Side-chain replacements in a minibinder for a DegV family protein

The starting design was a 66-residue minibinder with one helix and five strands, modelled against a DegV family protein from Bacillaceae. It sat with its second strand paired to a target strand and its later strands lying against a largely nonpolar, helical surface. Every structure and outcome here came from computation, and none was measured.

Target sequence: MNVAVITDSTSYIPQTIRNEMNIHMIPLSVVFGTQSYQEETDITTEEFYKKVKENEQLPKTSQPSIGLITEKLKELAVKGFDQAIFITLSSGISGTFQSVVTAETIVEGIEVHPFDSEISCMAQGFYVLEAAEMAAQGHDAEPIIQRLHAIKASMRAVFMADDLTHLHRGGPIKWYTGINWQYAPG

Starting binder: MRIETRRYTDAQARELLRAAGRRGDRIGEWERKYYTLFFVFDPQNRRTALYMVWRDGSAVAEEYHN

Predicted structure:
Amino acid sequence: MNVAVITDSTSYIPQTIRNEMNIHMIPLSVVFGTQSYQEETDITTEEFYKKVKENEQLPKTSQPSIGLITEKLKELAVKGFDQAIFITLSSGISGTFQSVVTAETIVEGIEVHPFDSEISCMAQGFYVLEAAEMAAQGHDAEPIIQRLHAIKASMRAVFMADDLTHLHRGGPIKWYTGINWQYAPG
Amino acid sequence: MRIETRRYTDAQARELLRAAGRRGDRIGEWERKYYTLFFVFDPQNRRTALYMVWRDGSAVAEEYHN
């Protein structure tokens, strides 16, 4: 099957890398009063800070609308994707995951697989990178989702016991202690 | 647990990794097609840091503090 990998803007993957890995992104919105701007598409960081200064109001961040999510999913279905894996920031801090679950019940023509990363930023991005690599290798959504759950289960071991053996899926991890890092010139 | 995320250049990230090595941290390097992931374990403070170095010359680091 042809699998699309989708994430939100909090996964911290640069646009050049997203383009090269065929990662689709739906931005969160920044709201000033009644005006809404999409992160990374409608407002630059500089413009954001200027508006904060001008308005004296703190902006609110908001999850993508269900309409934006369903529109993206319909777009992917028309492009010939059979399955979509949507990796969101933690449902504990955003309604984005629930919106994807709701969009799944609305959208036809593509099989939607929501994945709650339960985190944000770089660690969320790692799930996205893994999914995109597996999709490029021809894996279907189900084995990809199983891999993502296995990664989530092993993340505690990485942070508490420095054990990466269950995270590894491909080329070798090279280990260095102290001075051996000098083999990797900067 | 507190999580800190910072953006760097490739060169800045690699200098921080060299400094971690000099401190005696254990460093795992996982080279992928579009990025290299570095795992940094501080044995004395039981801290973990992850460095993502993208092939476009940018980097992100994320530190996990107890």

The strands paired through backbone hydrogen bonds from binder I27 and E29 to target Y176 and K174. Binder W30, Y35, L37, L50, M52 and W54 covered the surface around target M122, F126 and L129, while the binder's helix rested on target W181. Salt bridges joined binder R26 to target D162, binder R32 to target E130 and E133, and binder R55 to target E20. Each variant made a single replacement in the running best binder, initially this design, and was compared with it.

Variant 1. R7I put a branched hydrocarbon in the first strand, where the arginine had only grazed target Y12. The variant ranked worse and was dropped. It could not be placed on the target with confidence, and so faint an original contact did not explain why.

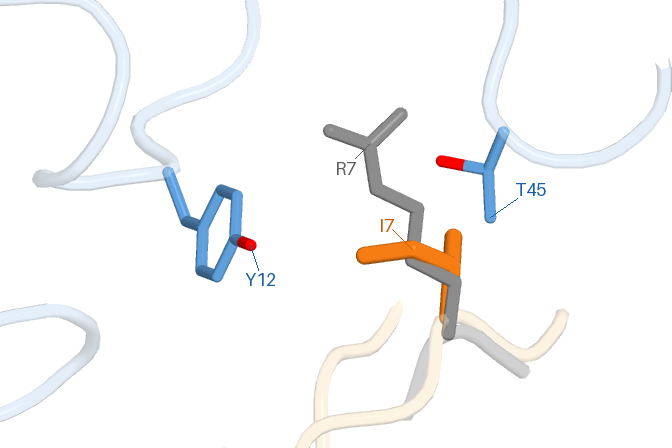
R7I near target Y12 and T45, with the old side chain in gray, the new one in orange and target residues in blue. Throughout, dashed lines are the polar contacts of just the one model drawn; a bond that most other predictions lack is treated as absent in the text.

Variant 2. E29A shortened a second-strand residue that had hydrogen-bonded to target Y176, lain against it, and paired with the backbone of target K174. The ranking was essentially unchanged, and E29 stayed. Alanine lost the Y176 contacts but kept the backbone bond, which suggested that strand pairing mattered more here than the side chain.

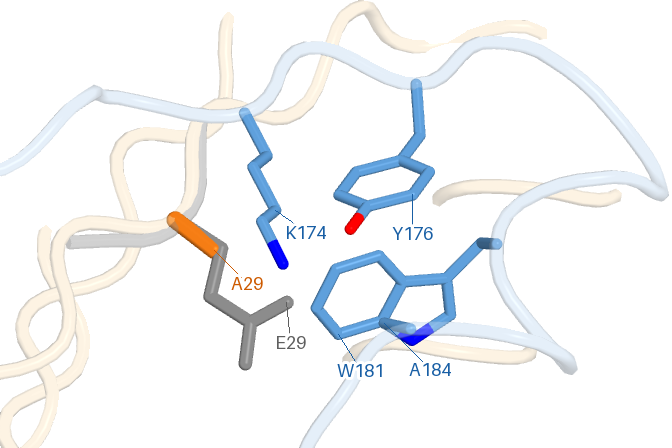
E29A with target K174, Y176, W181 and A184.

Variant 3. R47Y introduced an aromatic ring in the fourth strand, at an arginine with no consistent target contact. By the score it was inferior, so it was not kept. No reliable binding arrangement emerged, leaving the cause open.

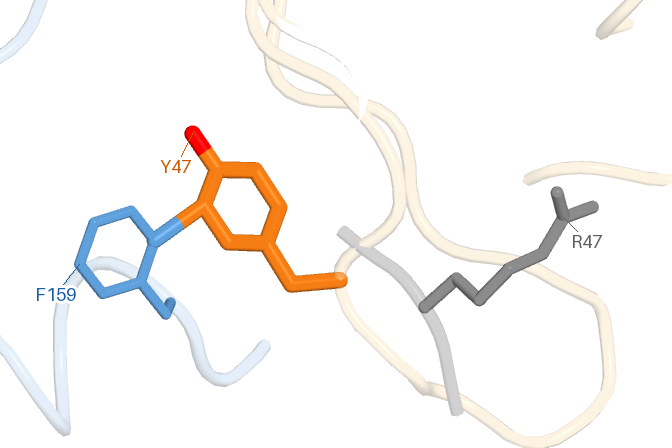
R47Y beside target F159.

Variant 4. R26A trimmed a second-strand arginine that had formed a salt bridge with target D162 and rested on target W175. This ranked worse than the running best and was set aside. Alanine lost both interactions and merely brushed target Y176. A methyl group was probably too small to cover the tryptophan, although this variant could not separate lost packing from lost charge.

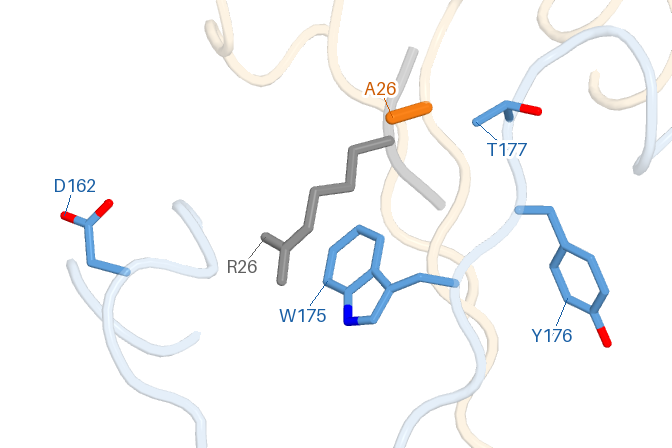
R26A with target D162, W175, Y176 and T177.

Variant 5. L50I moved the branch point of a fourth-strand side chain that had touched target M122. The two designs ranked about level, and leucine was retained. Isoleucine reached both M122 and target F159, while binder R26 lost its salt bridge and binder W30 lost some packing. The gains and losses may have cancelled.

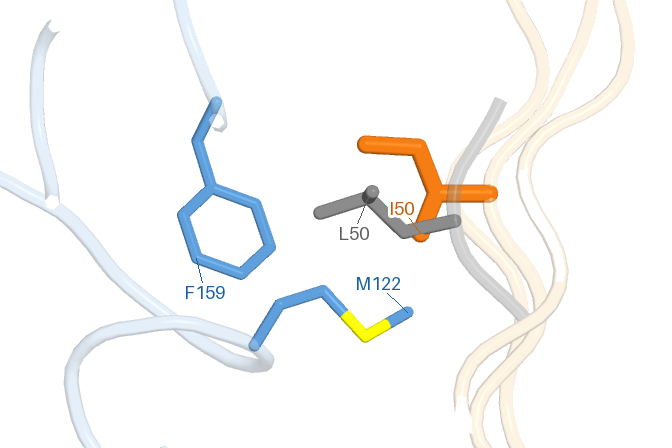
L50I with target M122 and F159.

Variant 6. M52F exchanged a flexible fourth-strand side chain, in contact with target M122 and L129, for an aromatic one. The variant was far superior by the score and became the running best. Phenylalanine kept both contacts and added target F126, and binder W54 took up contact with M122 as binder L50 lost it. A broad, rigid ring probably filled this nonpolar patch more completely than methionine had.

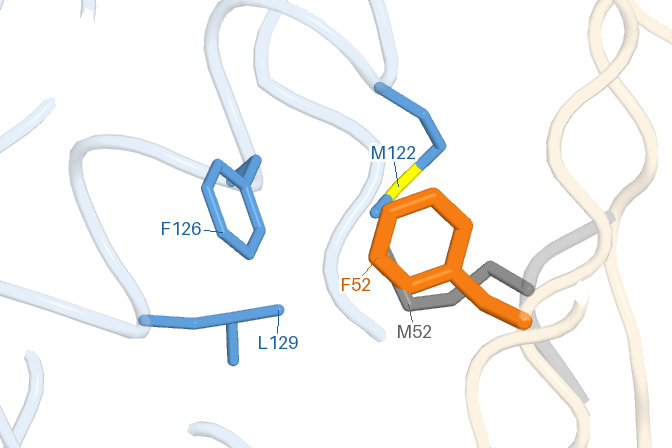
M52F with target M122, F126 and L129.

Variant 7. R47Y was tried again, now alongside F52, with the arginine still lacking a regular partner on the target. It ranked far worse and was discarded. The tyrosine lay against target F159, but binder M1 lost that same residue, binder I3 left target I119, and the R26 salt bridge disappeared. Tyrosine may have disturbed its neighbours here, though the contacts offered no explanation covering both attempts.

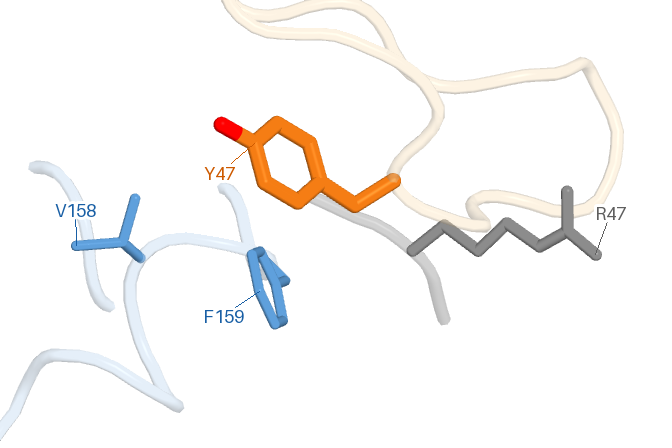
R47Y with target V158 and F159.

Variant 8. E62R reversed a charge in the fifth strand. The glutamate had nestled against target C121 and M122 and hydrogen-bonded to the backbone of target M122 and A123. The result was far inferior by the score, and E62 remained. The model found no dependable placement for the binder. Backbone NH groups near the start of a helix suit a carboxylate, and arginine presumably could not accept their hydrogen bonds.

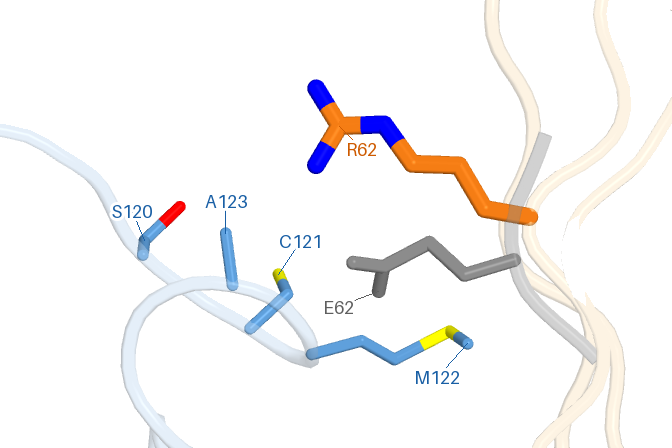
E62R with target S120, C121, M122 and A123.

Variant 9. R26L placed a medium-sized nonpolar residue where arginine had bridged to target D162 and touched target W175 and T177. It ranked better and was carried forward with F52 as the running best. Leucine gave up the salt bridge but stayed on W175, which binder F39 now also touched. Binder W30 traded several contacts for one with target P172. Read beside the earlier alanine, this suggested that covering W175 mattered more than charge at this position.

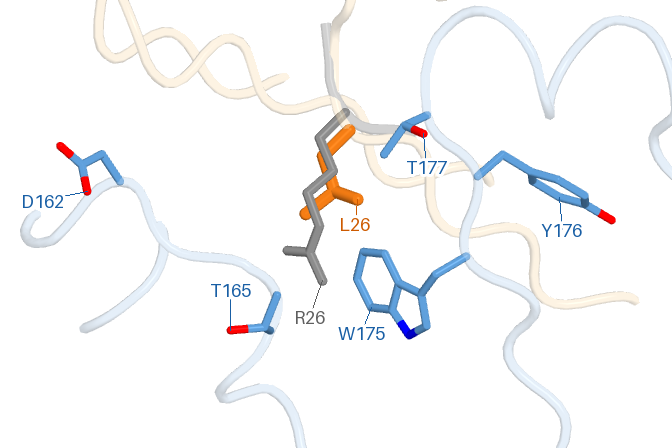
R26L with target D162, T165, W175, Y176 and T177.

Variant 10. W54S removed a large fourth-strand ring that had spanned target P14, I17, M122 and L129. This variant ranked far worse and went no further. Serine made no lasting contact, and the binder shifted, with its L17 and R18 leaving target W181 and its T5 leaving target Y12. The tryptophan had probably anchored the binder's orientation as well as covering nonpolar surface.

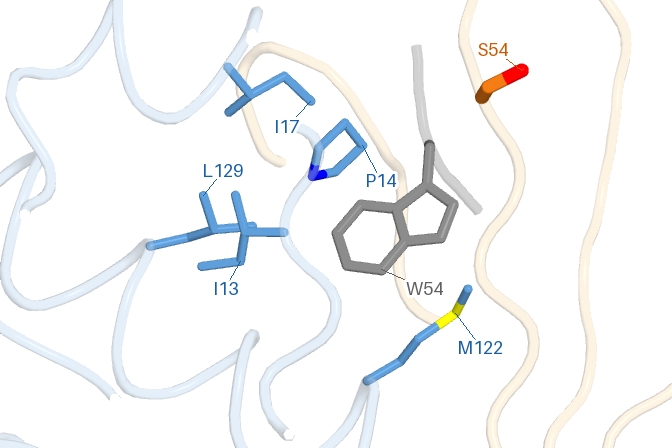
W54S with target I13, P14, I17, M122 and L129.

Variant 11. L37I substituted an isomer for the third-strand leucine resting on target F126. By the score it was far inferior, so leucine stayed. Isoleucine still touched F126, and the contacts did not account for the decline. Branching closer to the backbone may have fitted poorly in a tight space.

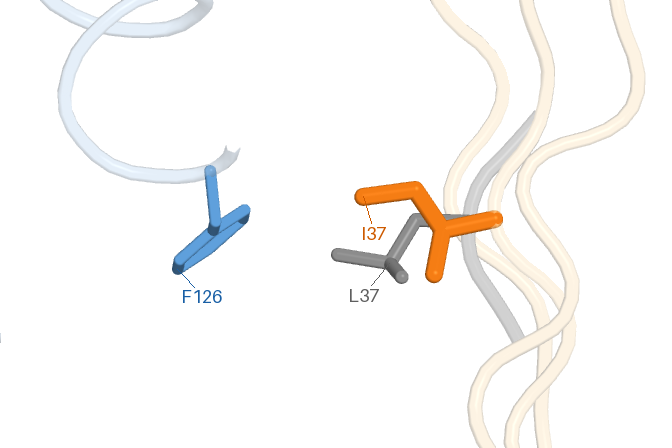
L37I beside target F126.

Variant 12. Y35F took the hydroxyl off a third-strand tyrosine that had leaned on target L129. The variant ranked far worse and was not adopted. Its position on the target was uncertain. The hydroxyl appeared to matter, but no hydrogen bond from it to the target had been seen, so its role remained unexplained.

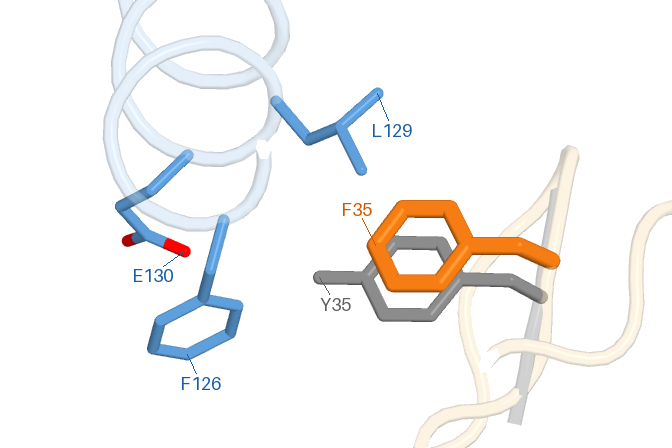
Y35F with target F126, L129 and E130.

Variant 13. F52M restored the original methionine, with L26 now present, in place of the ring touching target M122, F126 and L129. The reversal was far inferior by the score, and F52 was kept. Of those partners methionine held only M122, and binder M1 and I3 lost contacts too. This agreed with variant 6 and supported the inference that the patch favored a ring.

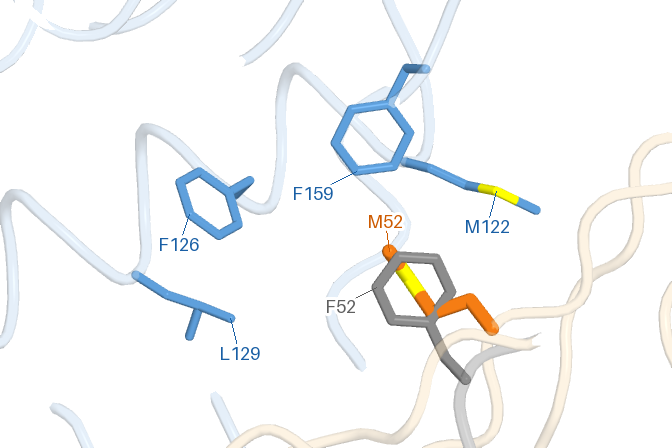
F52M with target M122, F126, L129 and F159.

Variant 14. D25V altered the loop before the second strand, where aspartate had lightly skimmed target Y176, T177 and G178. It ranked far worse, leaving the running best unchanged. Valine found no regular partner, and binder R46 lost a salt bridge that it had by then formed with target D162. Aspartate often suits turns that valine fits poorly, so the cost may have come through the loop's shape.

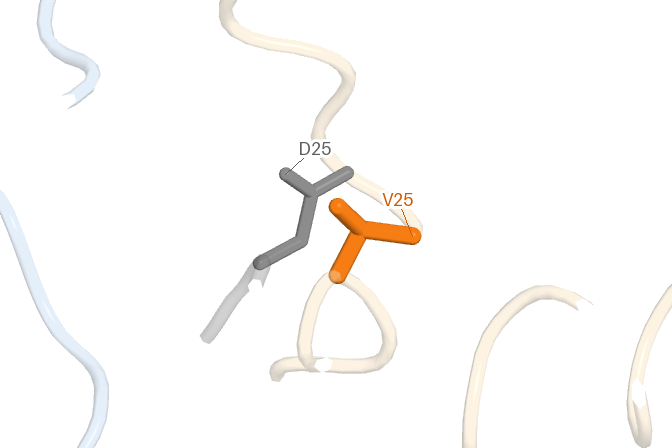
D25V, with no target residue close enough to be drawn.

Variant 15. R46L removed the charge from the fourth-strand residue that had lain against target D162 and made that salt bridge. The score put it far below the running best, and it was dropped. Leucine touched target A161 instead, while binder L17, W30 and T48 lost packing. With position 26 already a leucine, R46 had probably become important as the positive partner for D162.

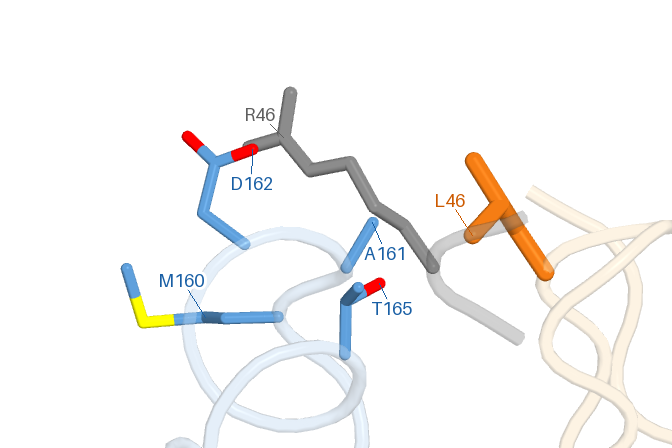
R46L with target M160, A161, D162 and T165.

Variant 16. E62L put a nonpolar side chain in place of the glutamate that had touched target C121 and bonded to the backbone of target M122 and A123. It ranked far worse and was not retained. Leucine sat against M122 and A123 without those hydrogen bonds, and the R46 salt bridge was also lost. As with arginine, the likely problem was the absence of an acceptor for the target's backbone.

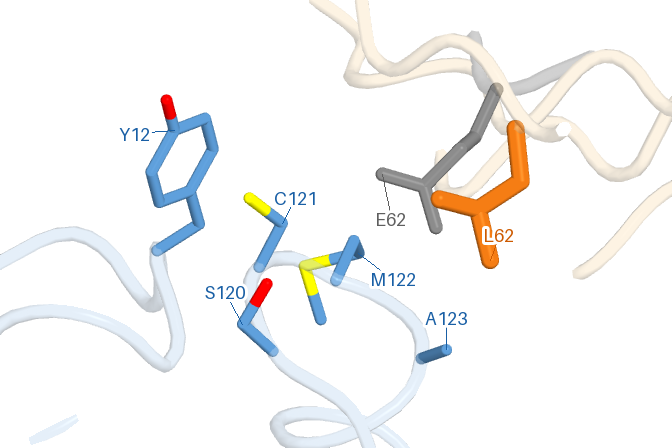
E62L with target Y12, S120, C121, M122 and A123.

The best design overall carried M52F and R26L. It ranked far better than the starting design, and its interface was predicted with confidence.

Final binder: MRIETRRYTDAQARELLRAAGRRGDLIGEWERKYYTLFFVFDPQNRRTALYFVWRDGSAVAEEYHN

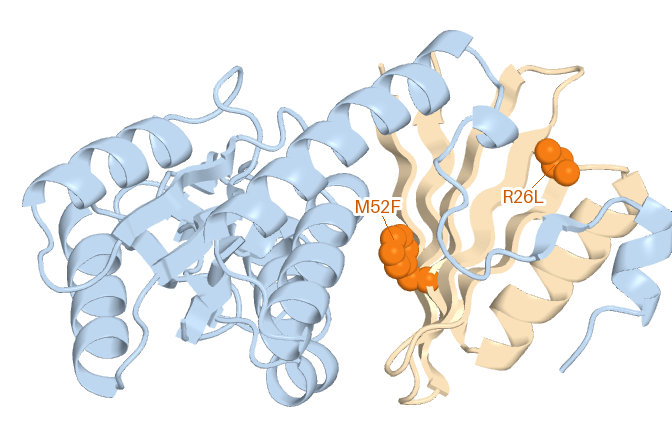
The final complex, with the target in pale blue, the binder in pale orange and the replaced side chains, L26 and F52, as orange spheres.

The predictions favored large aromatic side chains over the target's nonpolar surface: binder F52 on target M122, F126 and L129, and binder W54 reaching across to target P14 and I17. Beside them, shape and detail counted, with leucine preferred to isoleucine at binder position 37 and tyrosine to phenylalanine at 35. Along the paired strand, leucine at binder position 26 suited target W175, while position 29 kept its backbone bond even as alanine.

The favored polar partners were binder E62 for the backbone of target M122 and A123, and binder R46 for target D162. The predictions argued against removing either, and against shrinking binder position 26 to alanine, 52 to methionine or 54 to serine. They also disfavored the less polar replacements tried at binder R7, D25 and R47, even though those residues had made little or no contact with the target.